# Mutations in a nanobody against an archaeal methyltransferase

Target, a putative archaeal ribosomal RNA large subunit methyltransferase H (possibly one domain of it): MYMGRIIVHLHGRPSDKKMAGLIEDYSSRLKSKVKIEIHNSKLSTEDYISKLPENTILLDEGGEMMSSFEFSKRFEEWVIQTEDTNLAIGPADGFSKGHNHRTISLSPMTFPHELAAVMLIEQLYRSYEISRGSSYHRA

Starting nanobody: QVQLQESGGGLVQAGGSLRLSCAASGNTFSILIMGWYRQAPGKEREFVAGIAFRVTKYADSVKGRFTISRDNAKNTVYLQMNSLKPEDTAVYYCAANAIGEEGPYWGQGTQVTVSS

In silico complex, binder last:
Amino acid sequence: MYMGRIIVHLHGRPSDKKMAGLIEDYSSRLKSKVKIEIHNSKLSTEDYISKLPENTILLDEGGEMMSSFEFSKRFEEWVIQTEDTNLAIGPADGFSKGHNHRTISLSPMTFPHELAAVMLIEQLYRSYEISRGSSYHRA
Amino acid sequence: QVQLQESGGGLVQAGGSLRLSCAASGNTFSILIMGWYRQAPGKEREFVAGIAFRVTKYADSVKGRFTISRDNAKNTVYLQMNSLKPEDTAVYYCAANAIGEEGPYWGQGTQVTVSS
């Protein structure tokens, strides 16, 4: 089975060393399946979006919300296809309206973009653990 | 390392049914998805069906006729093939994709021949 990767796009390298460490820790647990792609932090929000693949899903607090269990099902849908899946964390000021991308939300709350990146990658790891039936997810 | 062993291939009349099995061994906890590909003589290997934990995917040519299922306790995936047609004749390969690996693992294949 040829399996696409999940590519997590960031606007700039994480500046908080603790957040960068958590991003690396969780993404390394999913090596070969989850990749982090760092974009130039000087890009405007519009230029950043323009560099993303057309089918990229943007993380935005106003996007489609889902539980961890629902997200794990979405993860399964992403990994079963041959095409890469692209997920993007916005710049510090978030995404403007006026794009044509689908959006998802991990929470209705607002978080700093680096913490949102940690949360996304942790949910990807949690999805893998749910899929294999481990005790990591205690629901 | 994951090893895959297919079984259940054979000769069947058009309109008939056949059930393929693929047993995985080795580091089976790393397996994320399993599935089936097929290759007819002179053609490229093509996707047939795949399964993750809850989610299945089918090639358009087999939708409604083939069903993939998974027994996690036995580390085995099944392909129930109904309403078989001569164009389903191929070698069927089991495949598995695992975390930490770039390419899939492949079985050796099992021949399915559908006679008219």
């Amino acid at each position: 089975m040829y399996m696409g990767r999940i590519i997590v796009h960031l606007h700039g390298r994480p500046s908080d060393k603790k957040m960068a460490g958590l991003i690396e820790d969780y993404s390394s647990r999913l090596k070969s399946k989850v990749k982090i792609e760092i974009h130039n932090s000087k890009l405007s929000t519009e230029d950043y979006i323009s560099k993303l693949p057309e089918n990229t899903i943007l993380l935005d607090e106003g996007g489609e919300m889902m539980s961890s269990f629902e997200f794990s099902k979405r993860f399964e849908e992403w990994v079963i296809q041959t095409e890469d899946t692209n997920l993007a964390i916005g710049p510090a000021d978030g995404f403007s309206k006026g794009h044509n991308h689908r959006t998802i939300s991990l929470s209705p709350m607002t978080f700093p973009h680096e913490l949102a990146a940690v949360m996304l990658i942790e949910q990807l790891y949690r999805s893998y653990e749910i899929s294999r039936g481990s005790s990591y997810h205690r629901a | 390392q994951v090893q895959l062993q297919e079984s259940g291939g054979g000769l069947v009349q058009a309109g008939g049914s056949l059930r393929l099995s693929c047993a995985a061994s080795g580091n089976t906890f790393s397996i994320l998805i399993m599935g089936w590909y097929r290759q007819a003589p002179g053609k490229e290997r093509e996707f047939v069906a795949g399964i993750a934990f809850r989610v299945t995917k089918y090639a358009d040519s087999v939708k409604g006729r083939f069903t993939i299922s998974r027994d996690n306790a036995k580390n085995t995936v099944y392909l129930q093939m109904n309403s078989l047609k001569p164009e389903d004749t191929a070698v069927y390969y089991c495949a598995a994709n695992a975390i930490g690996e770039e390419g899939p693992y492949w079985g050796q294949g099992t021949q399915v021949t559908v006679s008219s």

The site combines the target's N-terminus (M1 to M3) with helical surfaces around L30 to K33, F69 to I80, and Y128 to S131. Initially, the binder's CDR1 rests against target F75, V79 and I80, and CDR2 grips the helix bearing target E76. CDR3 reaches target L30 to K33 and joins the framework in covering target M1.

All structures and binding outcomes here come from computational prediction, with no experimental measurement. Numbering is sequential along each chain, not by an antibody scheme. Mutations are in the binder, and each variant is built on and compared with the best design so far.

## N97G

N97G is predicted to bind better and is carried forward. In CDR3, the asparagine hydrogen-bonds to the backbone of target M1 and lies against M3, whereas glycine only grazes them. Neighboring binder A96 now makes a backbone hydrogen bond with target M1, and binder L32 moves from target F75 and V79 to K33. Removing the side chain may let the two backbones fit together better.

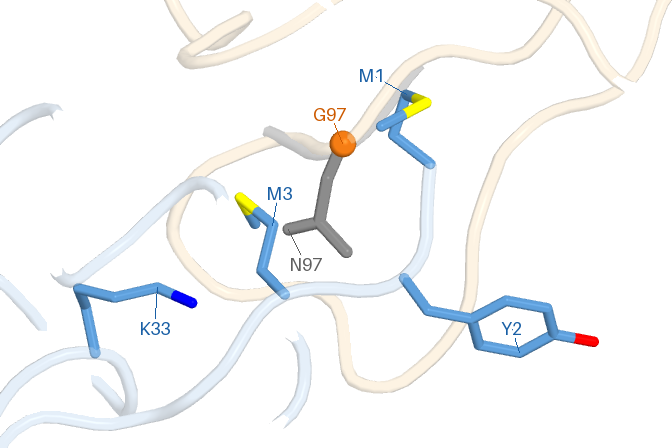
N97G near target M1, Y2, M3 and K33, with the old side chain in gray, the new one in orange and target residues in blue. The close-ups each come from a single predicted structure, whose polar contacts are dashed; the text counts only contacts that most of the models share.

## L32N/I33L/R54P/T56R

L32N/I33L/R54P/T56R is a large predicted loss, with no reliable placement on the target. In CDR2, R54 had hydrogen-bonded to target F69 and S72 and formed a salt bridge with E76. Proline can supply neither those side-chain bonds nor a backbone NH. L32N also makes a hydrophobic CDR1 contact polar, so the cause cannot be isolated.

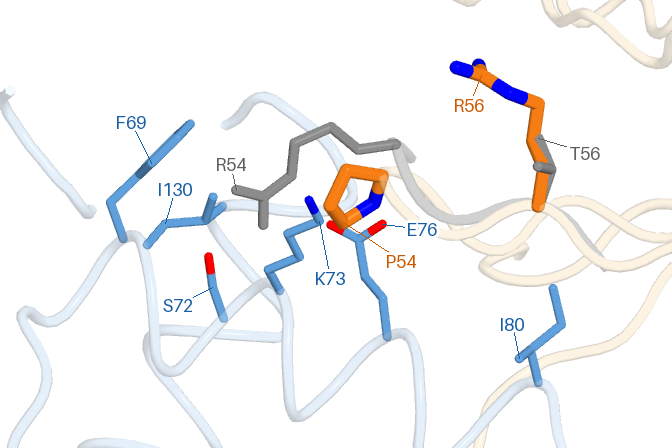
R54P and T56R laid onto the earlier design's pose, near target F69, S72, K73, E76 and I80.

## I51V/I99P

I51V/I99P ranks lower. Position 51 in CDR2 skims target I80 with either residue. In CDR3, I99 lies against target L30 and Y128, but proline sits by M3, G4 and V79 instead, and binder Y37 loses its hydrogen bond to target Y2. A reshaped CDR3 is the likelier explanation.

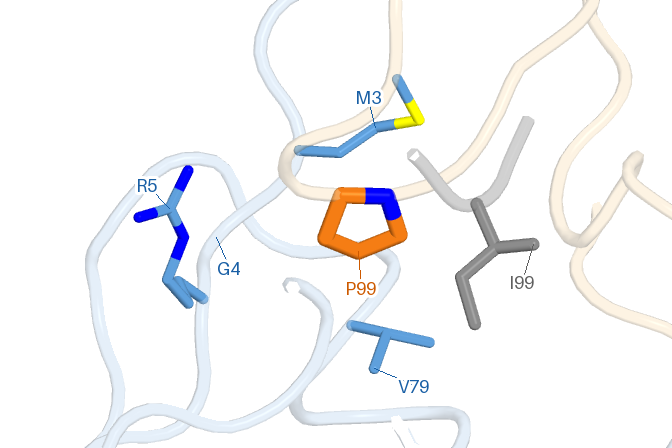
I99P near target M3, G4, R5 and V79, with the old binder laid onto the new pose.

## S30R/I99R

S30R/I99R is expected to be a weaker binder. Position 30 in CDR1 stays marginal to target Y128. R99 hydrogen-bonds to target Y128 and the R29 backbone but gives up isoleucine's contact with L30. The polar bonds may not repay that lost hydrophobic contact.

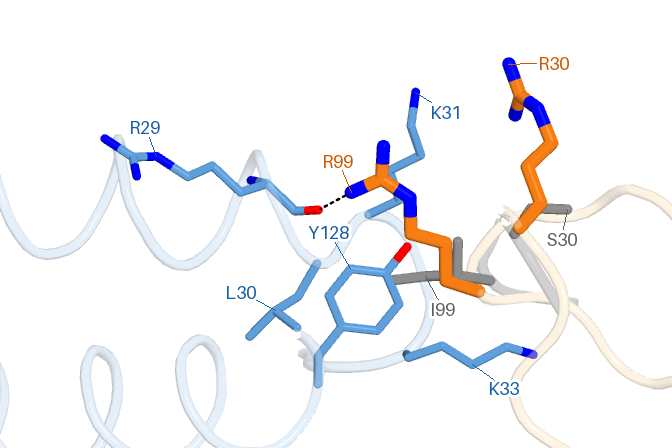
I99R and S30R near target R29, L30, K31, K33 and Y128.

## I33W/A52H/I99V/G100D

I33W/A52H/I99V/G100D ranks much lower. W33 loses isoleucine's contacts with target M1 and I80, while H52 extends beyond E76 to V79 and I80. V99 retains target L30 and Y128 and adds backbone bonds to K31 and S32, while D100 stays peripheral. The two larger rings may crowd the interface, since binder F47 also leaves target M1 and binder F53 loses its bond to target E76.

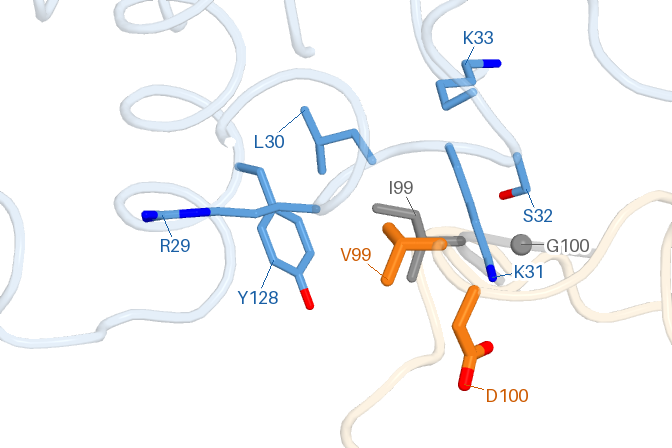
I99V and G100D near target L30, K31, S32, K33 and Y128.

## L32I

L32I leaves predicted binding about the same and is not kept. This CDR1 residue still contacts target M3 and Y128 but no longer K33, and binder I33 loses target I80. The spot appears to accept either aliphatic shape.

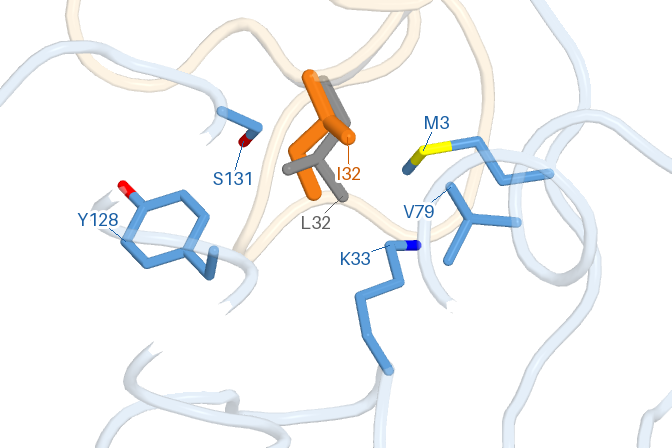
L32I near target M3, K33, V79, Y128 and S131.

## I33D/R54I/V55G/P104T

I33D/R54I/V55G/P104T is predicted to bind far worse, and its position on the target is uncertain. R54I removes the side chain that bonds to target F69, S72 and E76, and V55G removes the one lying along K73, E76 and E77. I33D and P104T both alter contacts with the target's N-terminus. Losing the CDR2 grip is a plausible cause, though no mutation is tested alone.

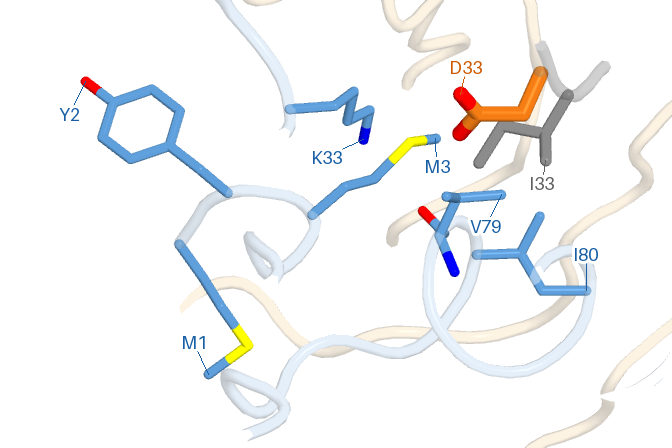
I33D near target M1, Y2, M3, K33, V79 and I80.

## S30D/F53K/A95K/A96V

S30D/F53K/A95K/A96V brings a large predicted loss. D30 remains peripheral, and K53 keeps phenylalanine's contacts with target E76 and S131 while adding a bond to the I130 backbone. K95 hydrogen-bonds to target M1, but V96 loses alanine's backbone bond to it. Larger side chains at the base of CDR3 may disturb the fit around the target's N-terminus.

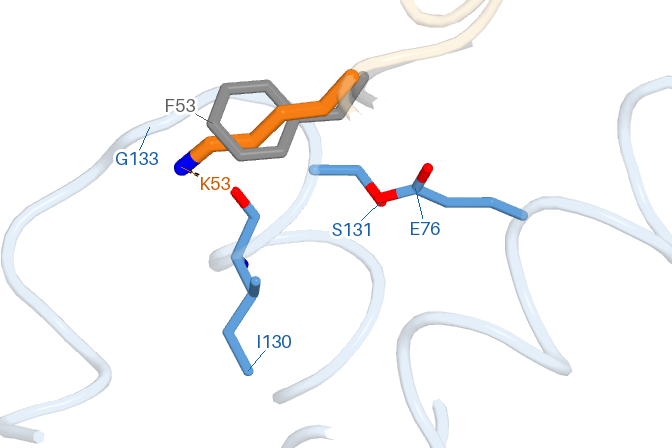
F53K near target E76, I130, S131 and G133.

## K57Y

K57Y is expected to be a much weaker binder. The CDR2 lysine rests against target I80, which tyrosine scarcely reaches. Farther away, binder Y37 loses target Y2, and binder A96 loses its backbone bond with target M1. A rigid ring may fit this edge less well than a flexible chain, disturbing the wider interface.

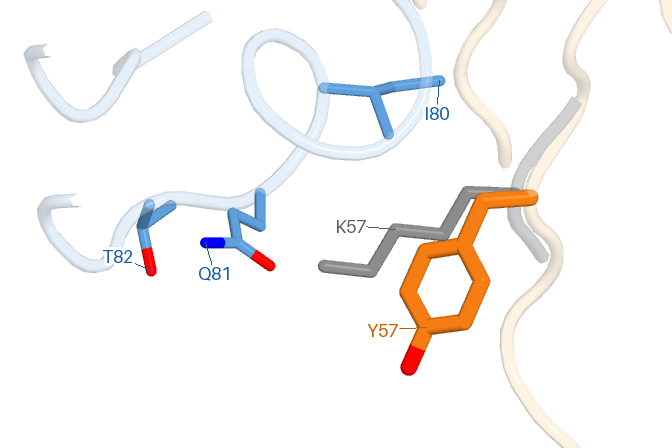
K57Y near target I80, Q81 and T82.

## E101D

E101D ranks about level and is not adopted. In CDR3, the shorter aspartate hydrogen-bonds to target S32, which glutamate only brushes. Binder F29 meanwhile loses its backbone bond to target Y128, so the changes may cancel.

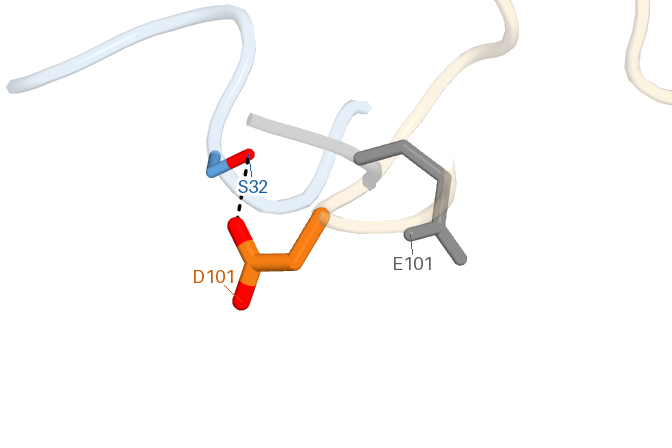
E101D near target S32.

## S30R/I51P/F53R/A96V

S30R/I51P/F53R/A96V ranks far lower and yields no dependable binding geometry. Positions 30 and 51 had little target contact, whereas F53 bonded to target E76 and A96 to M1, both through the backbone. Proline may distort the strand leading into CDR2, and A96V recurs from another large predicted loss, but neither is isolated.

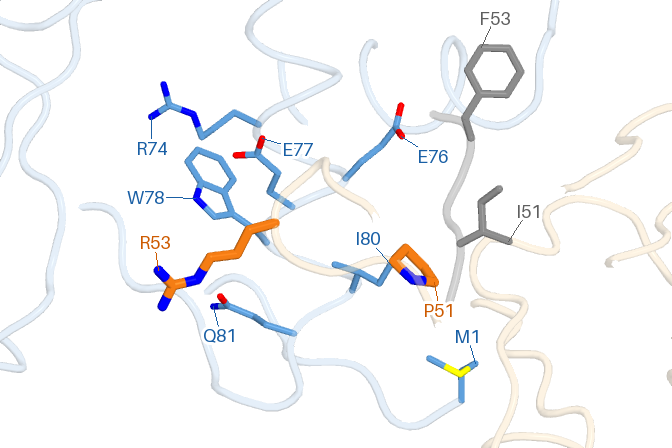
F53R and I51P laid onto the earlier design's pose, near target E76, E77, W78 and I80.

## F29S/L32I/F53R/E101D

F29S/L32I/F53R/E101D is a predicted gain and becomes the best design so far. The backbone bond from position 29 switches from target Y128 to R132. I32 trades target K33 for F75, S131 and R132 while retaining M3 and Y128. R53 keeps phenylalanine's contacts, D101 has no persistent partner, and binder R54 loses its salt bridge with target E76.

L32I and E101D each made little difference alone, which points to F29S, F53R or the combination. Closer seating of CDR1 may contribute.

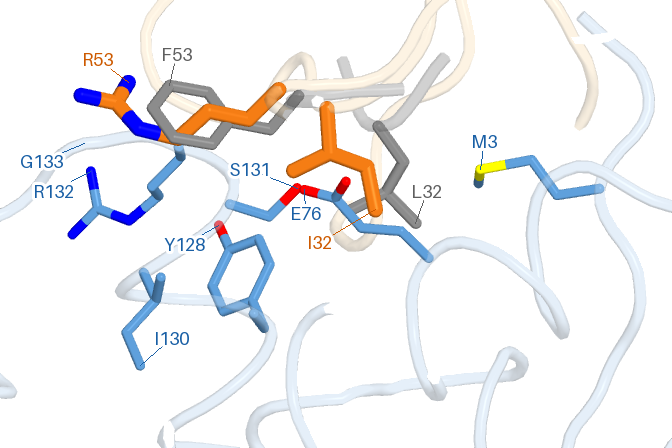
L32I and F53R near target M3, E76, Y128, S131 and R132.

## Y105H

Y105H is predicted to bind worse. The tyrosine at the end of CDR3 only grazes target M1, and histidine makes no lasting contact. Yet binder I33, Y37 and F47 all lose target M1, suggesting that the tyrosine indirectly supports this part of the interface.

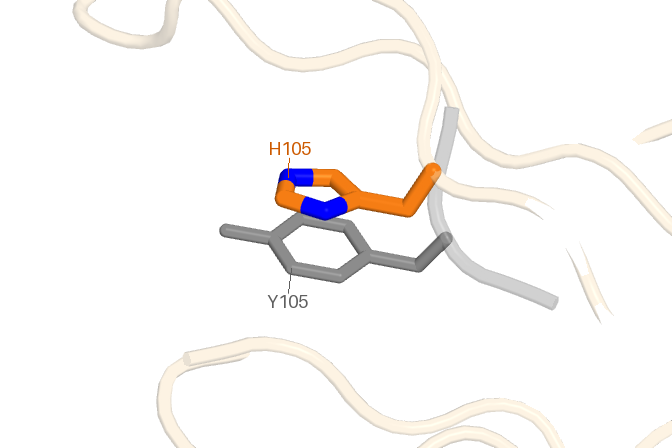
Y105H, with no target residue close enough to be drawn.

## I32K/I51P/K57R/G100T

I32K/I51P/K57R/G100T is a large predicted loss, leaving the complex without a credible arrangement. I32K puts a positive charge where isoleucine lay among target M3, F75 and Y128, close to the positive R132. I51P again places proline at the start of CDR2. Either could be responsible, though changes beside target I80 (K57R) and K31 (G100T) may also matter.

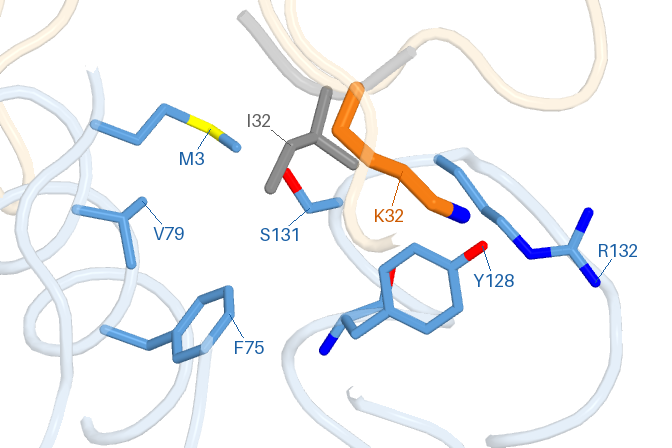
I32K laid onto the earlier design's pose, near target M3, F75, Y128, S131 and R132.

## I33D/I99F

I33D/I99F gives essentially no predicted change and is set aside. Of isoleucine's contacts with target M1, M3, V79 and I80, D33 keeps only V79. F99 retains target L30, K33 and Y128, reaches F75 and V79, and adds backbone bonds to K31 and S32. The larger hydrophobic side chain may offset what position 33 gives up.

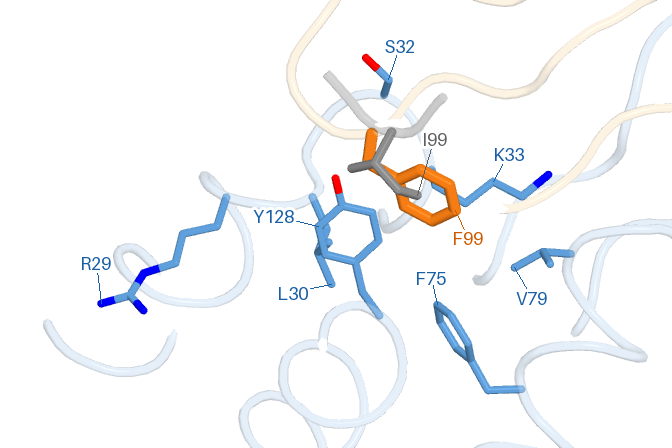
I99F near target L30, S32, K33, F75, V79 and Y128.

## S30T/V55T/G100R/E102F

S30T/V55T/G100R/E102F is expected to be a far weaker binder. T55 adds a hydrogen bond to target E76 but loses valine's contacts with K73 and I80. T30 and R100 make only glancing contact, and F102 makes none consistently. Binder S29, I32 and I33 each lose a target contact. Reduced hydrophobic coverage may contribute, but the contacts do not clearly explain so large a drop.

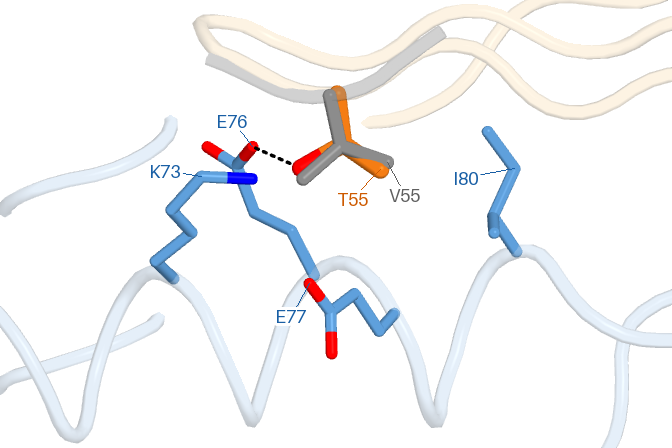
V55T near target K73, E76, E77 and I80.

## S30D/A52P/T56I/G100L

S30D/A52P/T56I/G100L ranks lower, and the binder shifts on the target. D30 and I56 have no stable contact, while P52 adds target I80 to alanine's contact with E76. L100 occupies target L30, K33 and Y128, the patch previously used by binder I99. Binder I32 loses target M3 and F75, so the new contacts may come at the expense of CDR1's fit.

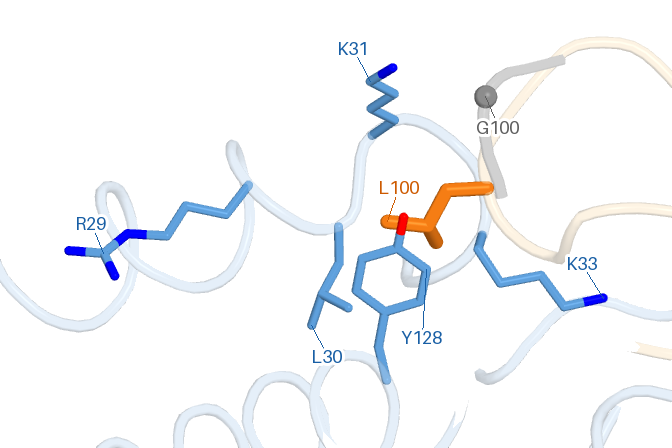
G100L near target L30, K31, K33 and Y128, with the old binder laid onto the new pose.

## I33D/A98G

I33D/A98G is predicted to bind better, and both mutations are kept. D33 gives up target M1, M3 and I80 but forms a salt bridge with K33 and hydrogen bonds with Y2. G98 makes backbone bonds to target S32 and K33, where alanine had little contact. The target's N-terminus also rearranges, with binder Y37 leaving target M1 and bonding to the M3 backbone.

Aspartate made no such salt bridge alongside I99F. Glycine may therefore allow a CDR3 shape that lets the charges pair, although neither mutation is tested alone.

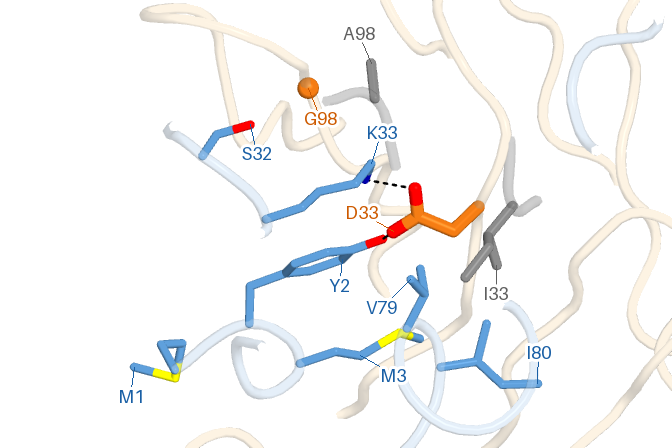
I33D and A98G near target M1, Y2, M3, S32, K33 and V79.

## The resulting design

The best design overall: QVQLQESGGGLVQAGGSLRLSCAASGNTSSIIDMGWYRQAPGKEREFVAGIARRVTKYADSVKGRFTISRDNAKNTVYLQMNSLKPEDTAVYYCAAGGIGDEGPYWGQGTQVTVSS

It carries F29S/L32I/D33 in CDR1 (the last from I33D), F53R in CDR2, and N97G/A98G/E101D in CDR3. It ranks far higher than the starting nanobody, and its interface is predicted with confidence. Binder R54 again forms a salt bridge with target E76, and binder D101 forms one with target K31.

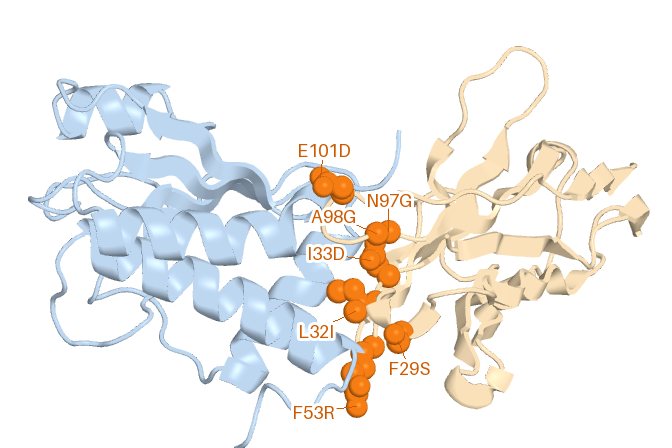
The final complex, with the target in pale blue, the binder in pale orange and side chains that differ from the start as orange spheres.

## What the predictions favor

On the helix bearing target E76, the predictions favor a CDR2 with arginine at 54 to bond with target F69, S72 and E76, valine at 55 for hydrophobic contact, and lysine at 57 against target I80. Of these, only position 57 is tested alone.

Two further hydrophobic residues carry the interface: an aliphatic side chain at binder position 32 against target F75 and Y128, and isoleucine or perhaps phenylalanine at 99 against target L30 and Y128. The base of CDR3 favors small residues, with alanine at 95 and 96 and glycine at 97 and 98, apparently so that its backbone can bond to the target. In that setting, aspartate at 33 pairs with target K33. Binder Y37 and F47 cover the target's N-terminus, seemingly helped by Y105.

The clearest mutations to avoid are K57Y and Y105H. Evidence from combined mutations also argues against proline in CDR2 or at 99, polar or charged residues at 32, arginine at 99, and added bulk at 95, 96 or 100. Extra hydrogen bonds alone do not ensure a predicted gain, particularly when existing hydrophobic contacts are lost.